Designing a nanobody against the ribosomal protein uS15

The target is small ribosomal subunit protein uS15 from an unclassified member of the Elusimicrobiota: MAITKEAKKTIIDEYRANPKDSGSSAVQIAILTRQIENLANHFKAASKDYASRQGLLKMVSRRKQLLNYLKKSSPERYQQIIQKLDLRK
The starting design is a nanobody, numbered here sequentially along the chain: EVQLLESGGGLVQPGGSLRLSCAASGRTSNILSLAWFRQAPGKERELVSEIIGSTFIYYADSVKGRFTISRDNSKNTLYLQMNSLKPEDTAVYYCNAFVLRDSELVNYWGQGTLVTVSS

Here is the predicted structure of the unmutated complex.
Amino acid sequence: MAITKEAKKTIIDEYRANPKDSGSSAVQIAILTRQIENLANHFKAASKDYASRQGLLKMVSRRKQLLNYLKKSSPERYQQIIQKLDLRK
Amino acid sequence: EVQLLESGGGLVQPGGSLRLSCAASGRTSNILSLAWFRQAPGKERELVSEIIGSTFIYYADSVKGRFTISRDNSKNTLYLQMNSLKPEDTAVYYCNAFVLRDSELVNYWGQGTLVTVSS
């Protein structure tokens, strides 16, 4: 589930609403999406036990919570993020 | 609240195929994972296959290559295509969902559908 400082900074720059925004829901959703993808890719080569299943579920749950918040607080931003990350559901 | 209803079980010969369905109804917008479990007589319930989120799919080693899990989000339905069935696959198959409810993960189960593989 590790993500490099460089990849995290790239995501922050791409998804921030302004130059000083590094903690918004959209930024957090984008970071979580990359972490989820990295963990899923790791599992293709690695362990098959369920210890990591719980970690994946927690990240997916946190992302859903942030998406729900964003949908209510900034519907326009929500639509942009859903499209950009291909998270339609 | 989410309700899960399985169908598609039955009696089939070794080498045959069945397709299980699990219809999800109720408040389905926050379903985070969908899974098939099975329980053979005298054995513990075991995970067969699971979809977590939109991209992660797991298969137990005993079914890998023979079973395919899929979902149809427009119908809120989970499927399990079971090919090359063996007597060892005989079990009650259960649909399972993890749902985000008020910041908690809540687990829901269907009632099960019986699959019997016998000559």
């Amino acid at each position: 589930m590790a993500i490099t400082k460089e990849a995290k900074k790239t995501i922050i720059d791409e998804y921030r609403a302004n130059p000083k925004d590094s903690g918004s829901s959209a930024v957090q959703i984008a970071i979580l999406t990359r972490q989820i993808e990295n963990l899923a890719n790791h599992f293709k080569a690695a362990s098959k036990d369920y210890a990591s299943r719980q970690g994946l579920l927690k990240m997916v749950s946190r992302r859903k919570q942030l998406l729900n918040y964003l949908k209510k607080s900034s519907p326009e931003r929500y639509q942009q993020i859903i499209q950009k990350l291909d998270l339609r559901k | 609240e989410v309700q899960l209803l399985e169908s598609g079980g039955g009696l089939v010969q070794p080498g045959g195929s069945l397709r299980l369905s699990c219809a999800a109804s109720g408040r389905t917008s926050n379903i985070l994972s969908l899974a098939w479990f099975r329980q053979a007589p005298g054995k513990e319930r075991e995970l067969v296959s699971e979809i977590i989120g939109s991209t992660f799919i797991y298969y137990a080693d005993s079914v890998k290559g023979r079973f395919t899990i899929s979902r149809d989000n427009s119908k809120n339905t989970l499927y399990l295509q079971m090919n090359s069935l063996k007597p060892e696959d005989t079990a009650v198959y259960y649909c399972n969902a993890f749902v985000l409810r008020d910041s908690e993960l809540v687990n829901y189960w269907g009632q099960g559908t019986l699959v019997t593989v016998s000559s």
Everything below, structures and effects alike, comes from a structural model and is a plausible prediction that no experiment has checked.

The first variant carries E50R, in CDR2. Applied to this binder, the swap is predicted to yield a looser binder of the target. In the starting design, the acidic E50 forms a salt bridge with the target's R53, a helix residue. With R50 the model no longer settles on a position for the side chain. The likely reason is charge: two arginines repel each other where a glutamate and an arginine attract. The starting design stays the best so far.

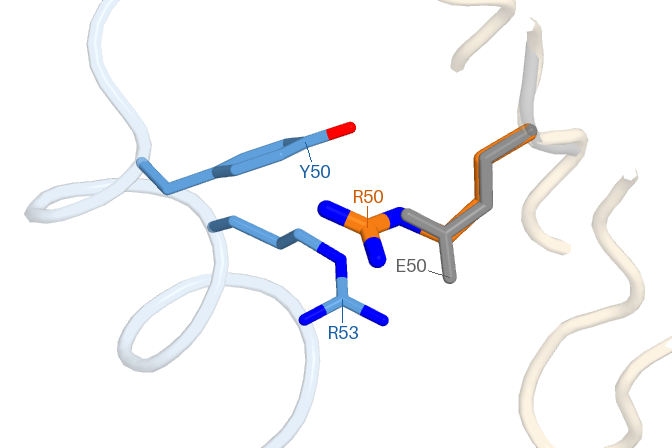
Close-up of E50R laid onto the earlier design's pose, with the old side chain in gray, the new one in orange and the target's Y50 and R53 in blue. Only one of the repeated predictions is pictured each time, with dashes for its possible hydrogen bonds; the text goes by what most predictions agree on, which may be fewer bonds.

The next variant combines S33E in CDR1, E50D in CDR2 and F98I in CDR3. The verdict on the trio is destabilizing for binding, as predicted. Beforehand, S33 only grazes the target's L57, F98 makes a similarly light contact with the target's R53, and E50 holds its salt bridge to that same arginine. None of the three replacements has a dependable placement in the model. Aspartate keeps the negative charge but is shorter, so it may reach R53 less well; with three swaps made together, though, the loss can't be pinned on any one. The trio is not carried forward.

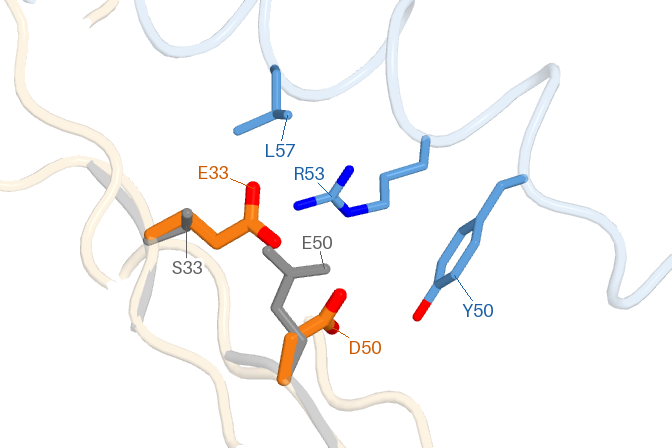
Close-up of S33E and E50D laid onto the earlier design's pose, with the target's Y50, R53 and L57.

Another variant pairs S33Y in CDR1 with E50Q in CDR2. If this pair goes ahead, the best design so far is predicted to remain the better binder of the target. Glutamine is close to glutamate in size and still polar, but it carries no charge, so it cannot keep the salt bridge to the target's R53. That is a reasonable suspect for the drop, although the bulky Y33, which replaces a small serine beside the target's L57, may contribute too. The model places neither new side chain with confidence, and the starting design remains the reference.

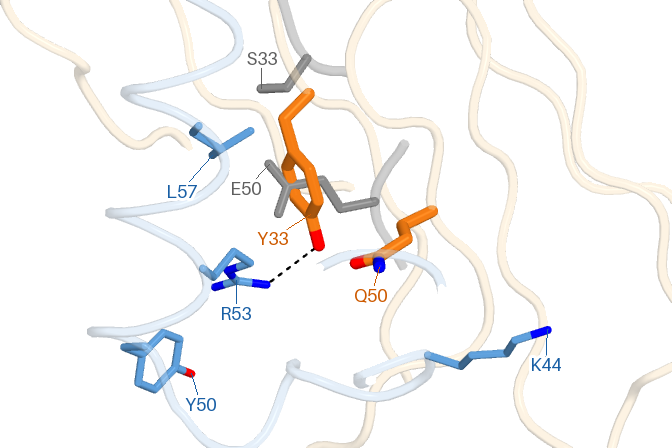
Close-up of S33Y and E50Q, with the target's K44, Y50, R53 and L57.

Three swaps come next: N30Y in CDR1, with F56V and Y58K in CDR2. Together they seem to diminish the predicted affinity. Before the change, F56 lies against the target's A40, F43 and L56, a greasy patch on its helices, while N30 lightly touches the target's K64 and N68, and Y58 has no steady contact. Afterwards, all three positions are poorly defined in the model. Valine offers less surface to the patch than phenylalanine, and K58 adds a positive charge close to the target's own lysines K44 and K48. Either could hurt, but the variant doesn't separate them. The design is left unchanged.

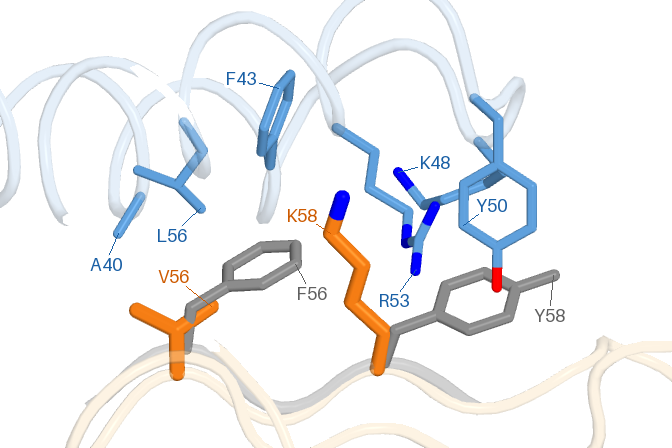
Close-up of F56V and Y58K laid onto the earlier design's pose, with the target's A40, F43, K48, Y50, R53 and L56.

L100T is a single swap in CDR3. The binder with T100 should, by prediction, bind the target about as avidly as the best design so far. L100 rests against the target's K64 and Q65, both polar helix residues. Threonine gives up that contact and makes a hydrogen bond to the target's S61 instead. Elsewhere, L32 shifts from the target's K64 to its L57, F37 now meets R53, and the backbone of L47 hydrogen-bonds to Y50. A polar side chain seems to suit this polar stretch as well as a greasy one does. With no clear gain, L100 stays.

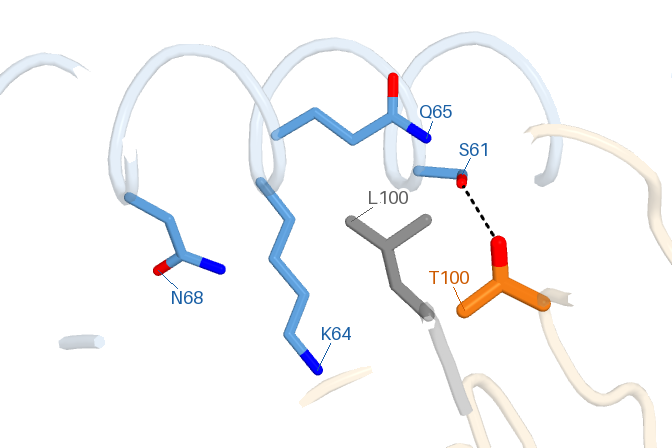
Close-up of L100T, with the target's S61, K64, Q65 and N68.

The following variant makes two swaps in CDR2, F56I and Y58F. Applied to this binder, they are predicted to yield a tighter binder of the target. I56 touches only A40 of the three target residues that F56 had covered. F58, however, now sits against the target's F43 and K44, where Y58 had no steady contact. Losing the tyrosine's hydroxyl makes the side chain more hydrophobic, which probably suits a neighbor like F43. The gain belongs to the pair, since neither swap is tested alone. Both are carried forward, giving a new best design so far.

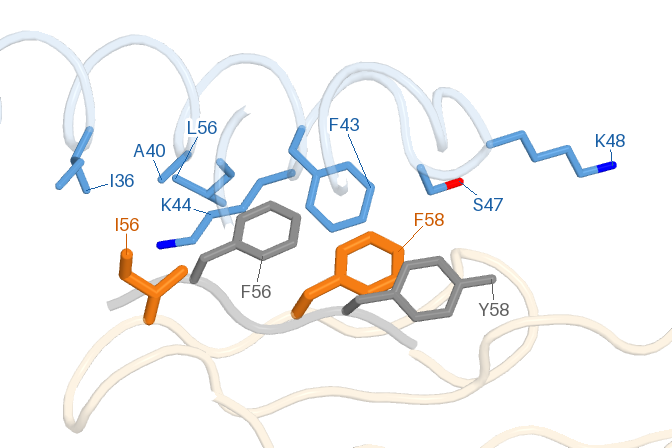
Close-up of F56I and Y58F, with the target's I36, A40, F43, K44, S47, K48 and L56.

On that design, a variant combines L32F in CDR1, E50L in CDR2 and S103P in CDR3. The verdict is strongly destabilizing for binding, again as a prediction. L32 had been lying against the target's S61 and K64, E50 had been holding R53 by both contact and salt bridge, and S103 had been just brushing Q65. The model gives no reliable position for any of the replacements. Leucine cannot form a salt bridge, so E50L is a likely contributor, but L32F and S103P may matter as well. All three are dropped.

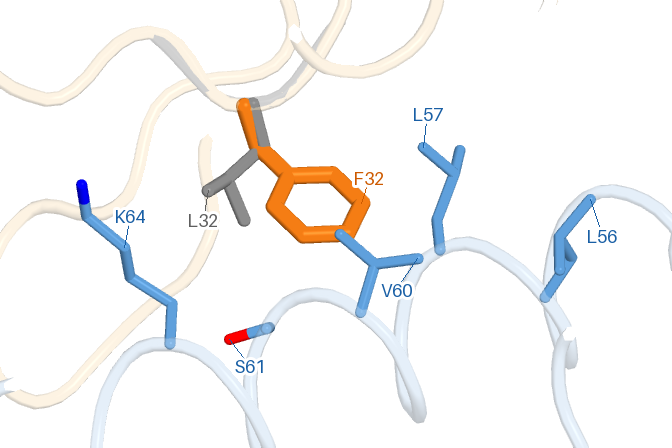
Close-up of L32F laid onto the earlier design's pose, with the target's L56, L57, V60, S61 and K64.

I56L revisits CDR2 with a swap between two side chains of the same size. If it goes ahead, the best design so far is predicted to be outperformed as a binder of the target. The listed contact is the same before and after: the side chain lies against the target's A40. Leucine and isoleucine differ only in where they branch, so a slightly better fit is possible, but the contacts don't show it. L56 is kept, and the design that carries it becomes the new reference.

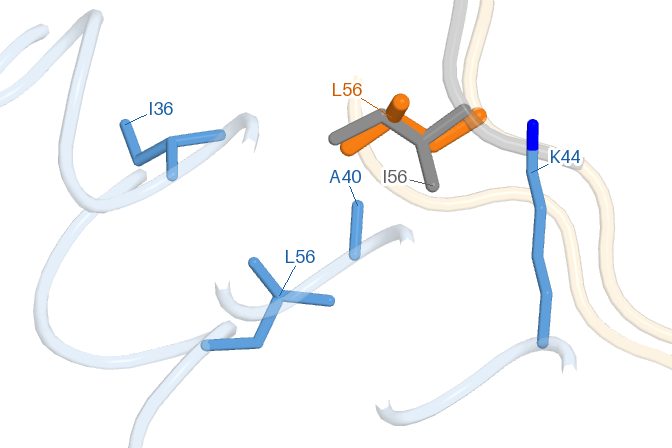
Close-up of I56L, with the target's I36, A40, K44 and L56.

The next variant changes three CDR2 residues: E50W, F58Q and Y59H. Together they seem to diminish the predicted affinity by a wide margin. E50 loses its charge, and with it the salt bridge to the target's R53. F58, which had been covering the target's A40, F43, K44 and L56, becomes a polar glutamine, a poor match for the greasy part of that surface. Y59 had only a glancing contact with S47. None of the new side chains is placed with confidence, and the shares of the loss can't be divided. The design keeps E50, F58 and Y59.

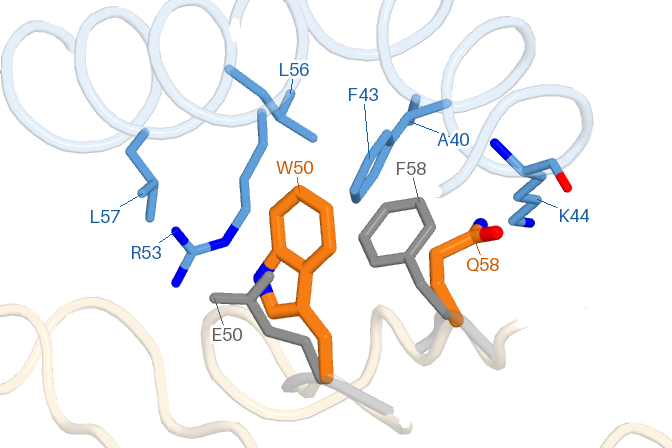
Close-up of E50W and F58Q laid onto the earlier design's pose, with the target's A40, F43, K44, R53, L56 and L57.

L32K tests CDR1 alone. The binder with K32 should, by prediction, bind the target far less avidly than the best design so far. L32 lies against the target's S61 and K64; K32 keeps S61 but loses K64. The binder's L56 also loses its contact with A40, and L105 its contact with S61. Placing a lysine near the target's K64 brings two positive charges together, which probably explains part of the penalty. L32 stays.

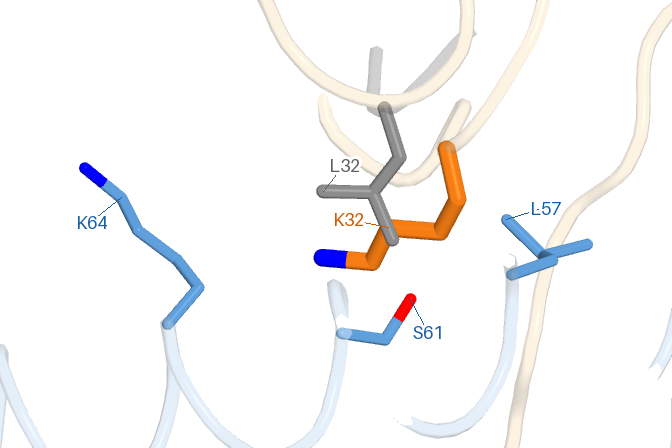
Close-up of L32K, with the target's L57, S61 and K64.

I57A trims a CDR2 side chain that only skims the target's K44. Applied to this binder, it is predicted to yield a much looser binder of the target. A57 keeps the same slight touch, so the direct contact explains nothing. The changes lie elsewhere: F37 leaves the target's R53, and L47 loses both its contact with F43 and its backbone hydrogen bond to Y50, while L100 gains K64. Perhaps the larger side chain helps CDR2 keep its shape, but that is only an inference. I57 is retained.

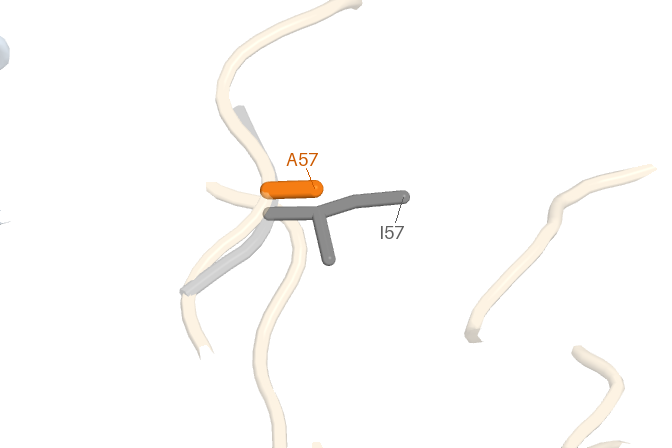
Close-up of I57A, with no target residue close enough to be drawn.

The next variant joins G53T in CDR2 with F98A and L100G in CDR3. The verdict is stabilizing for binding, as predicted. On paper, the direct contacts shrink: F98 had been resting on the target's R53 and L57, while A98 only grazes L57, and G100 trades a firm contact with Q65 for a light one with S61. T53 shifts a faint touch from K89 to V60. In exchange, the backbones of S29 and D102 gain hydrogen bonds to the target's K64 and Q65, and L105 now meets Q54 while losing S61. Smaller CDR3 side chains may let the loops sit closer, though no single swap can be credited. All three join the best design so far.

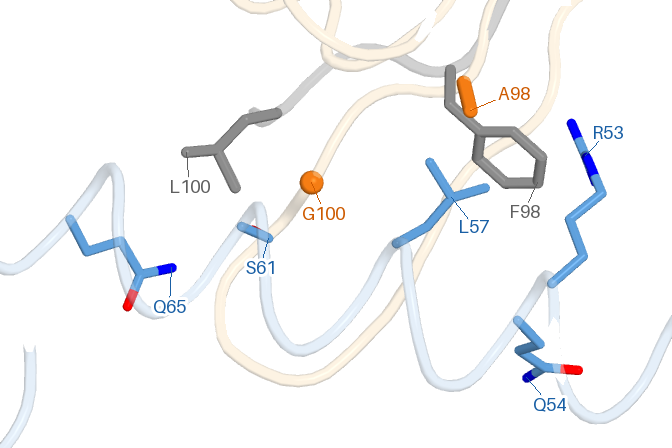
Close-up of F98A and L100G, with the target's R53, Q54, L57, S61 and Q65.

E50I examines position 50 by itself. If it goes ahead, the best design so far is predicted to remain much the better binder of the target. I50 still lies against the target's R53, so contact alone is not enough; what disappears is the salt bridge. Also lost are F37's contact with R53, N96's hydrogen bond to R53 and L47's packing against Y50. An uncharged side chain leaves the arginine's positive charge without its partner, which probably accounts for much of the drop. E50 is kept.

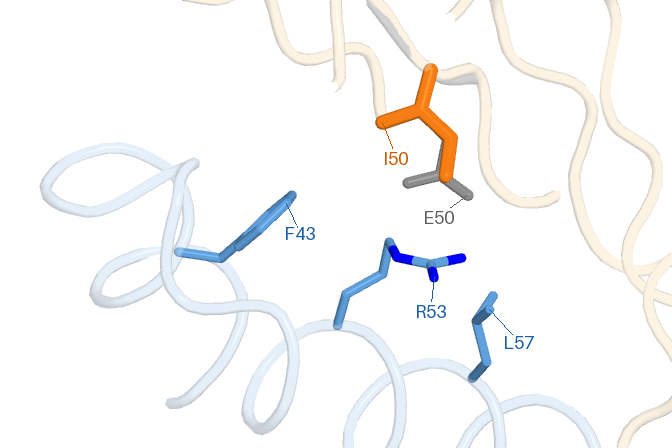
Close-up of E50I, with the target's F43, R53 and L57.

A further variant pairs L56R in CDR2 with L105M in CDR3. The two together seem to diminish the predicted affinity severely. R56 still touches the target's A40, while M105 keeps only L57 of the Q54, L57 and K58 that L105 had covered. Around them, L47 exchanges Y50 for nothing, though F37 and the backbone of R45 pick that tyrosine up. A charged arginine is an awkward neighbor for a small hydrophobic alanine, which makes L56R a likely culprit, but the pairing leaves this open. Both leucines stay.

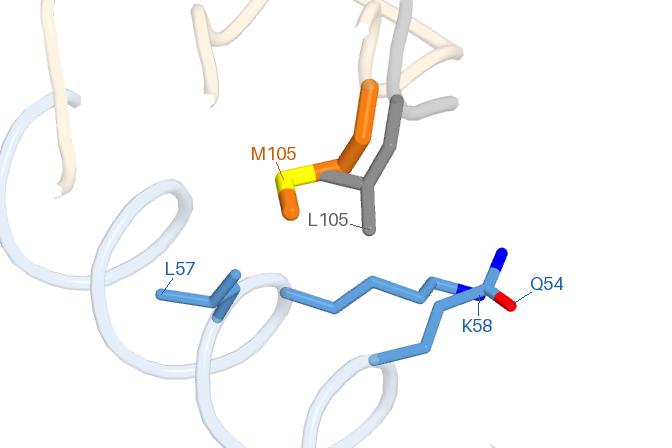
Close-up of L105M, with the target's Q54, L57 and K58.

F58Y and A98F each restore a residue from the starting design, one in CDR2 and one in CDR3. The binder with both should, by prediction, bind the target far less avidly than the best design so far. Y58 gains a hydrogen bond to the target's S47 and keeps F43, but it gives up A40, K44 and L56. F98 regains R53 and L57. Meanwhile L47 loses its packing and its backbone hydrogen bond to Y50. The extra hydroxyl may fit poorly on a mostly greasy patch, and the bulk of F98 may disturb its surroundings; the variant can't tell these apart. F58 and A98 remain.

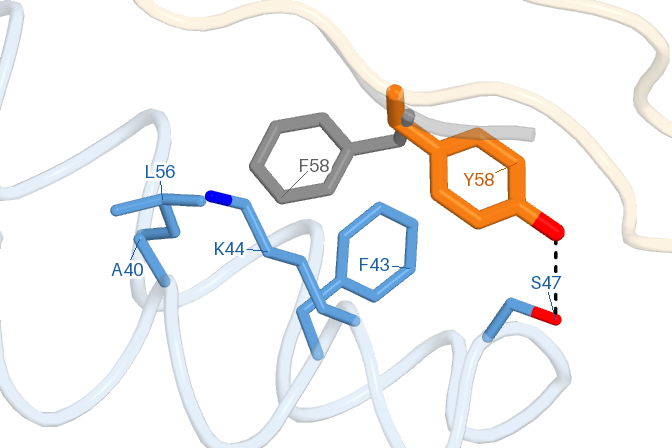
Close-up of F58Y, with the target's A40, F43, K44, S47 and L56.

D102Y replaces a small acidic residue in CDR3 with a large aromatic one. Applied to this binder, it is predicted to yield a binder of the target equivalent to the best design so far. The one contact here is a hydrogen bond from the binder's backbone to the target's Q65, and it survives the swap. Since the side chain takes no part in that bond, its identity probably matters little. D102 is left in place.

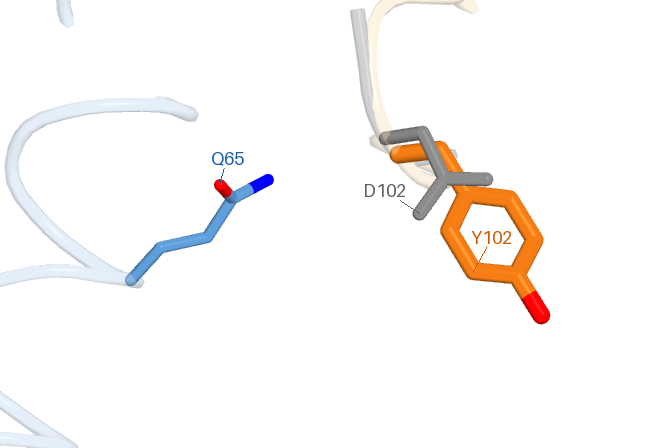
Close-up of D102Y, with the target's Q65.

I52V shortens a CDR2 side chain by one carbon. The verdict is neutral for binding, as predicted. I52 lies against the target's L56, L57 and V60; V52 keeps L57 and V60 but lets go of L56. Both side chains are hydrophobic and similar in shape, so most of the greasy contact is probably preserved. The design keeps I52.

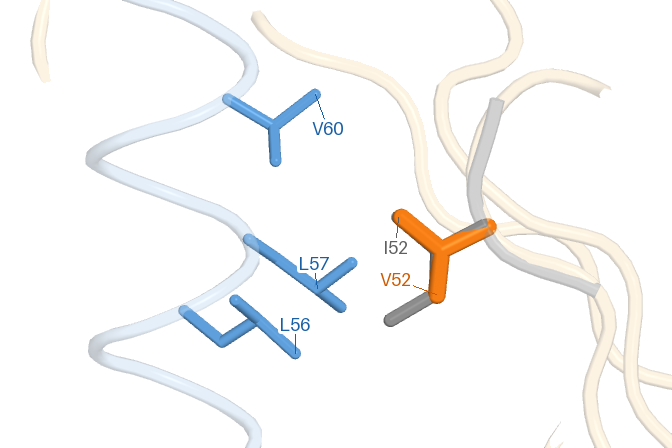
Close-up of I52V, with the target's L56, L57 and V60.

The last variant pairs S29Q in CDR1 with I57L in CDR2. If it goes ahead, the best design so far is predicted to be matched as a binder of the target. The backbone at position 29 still hydrogen-bonds to the target's K64, and L57 skims K44 just as I57 did. Leucine is as large and as greasy as isoleucine, which fits with the even result. Neither swap is adopted.

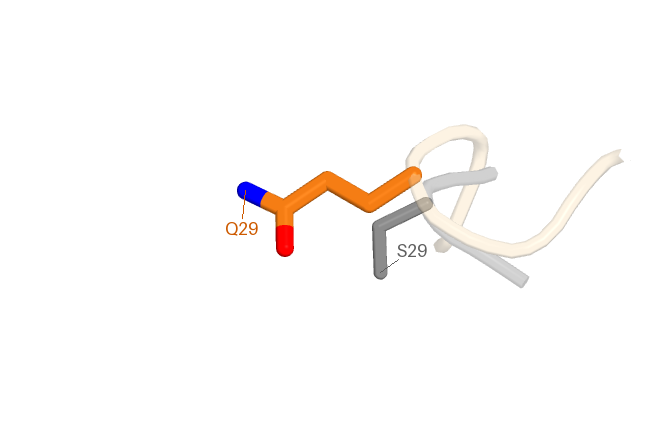
Close-up of S29Q, with no target residue close enough to be drawn.

The overall best is therefore the design with G53T, F56L, Y58F, F98A and L100G, predicted to bind far better than the starting one, through an interface modelled with moderate confidence: EVQLLESGGGLVQPGGSLRLSCAASGRTSNILSLAWFRQAPGKERELVSEIITSTLIFYADSVKGRFTISRDNSKNTLYLQMNSLKPEDTAVYYCNAAVGRDSELVNYWGQGTLVTVSS

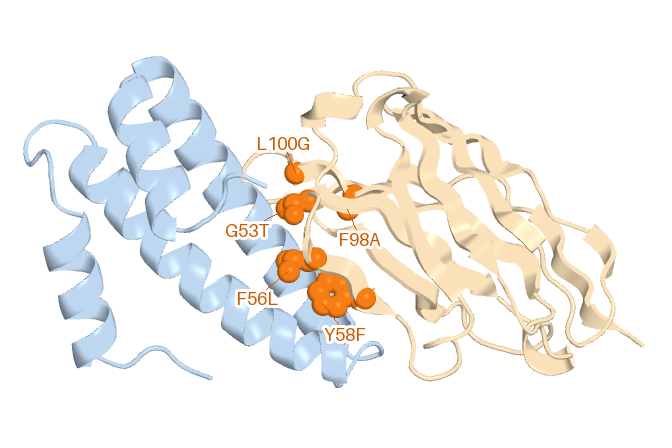
The whole final complex, with the target in pale blue, the binder in pale orange and the side chains that differ from the start as orange spheres.

What this target wants, as far as the predictions go, is first of all a glutamate at position 50 to pair with the target's R53. Every replacement tried there ranks worse, whether positive, neutral, greasy or merely shorter, and E50R and E50I show it without other swaps in the way. Beside it, the target's A40, F43 and L56 favor hydrophobic side chains at 56 and 58. Leucine is preferred over isoleucine at 56, and phenylalanine looks best at 58, though that position was only ever changed along with others. Position 52 accepts either isoleucine or valine against the target's L57 and V60.

Position 32 favors leucine, and a lysine there, near the target's K64, is best avoided. Position 57 needs more bulk than alanine, even though it hardly meets the target. In CDR3, large side chains at 98 and 100 appear unnecessary, and the backbone contact at 102 tolerates very different side chains. L47, F37 and N96 also touch the target in the final model, but they were never swapped, so their importance remains an inference. In short, the predictions favor one well-placed negative charge beside a snug hydrophobic patch, and they warn against adding positive charge near the target's lysines and arginine.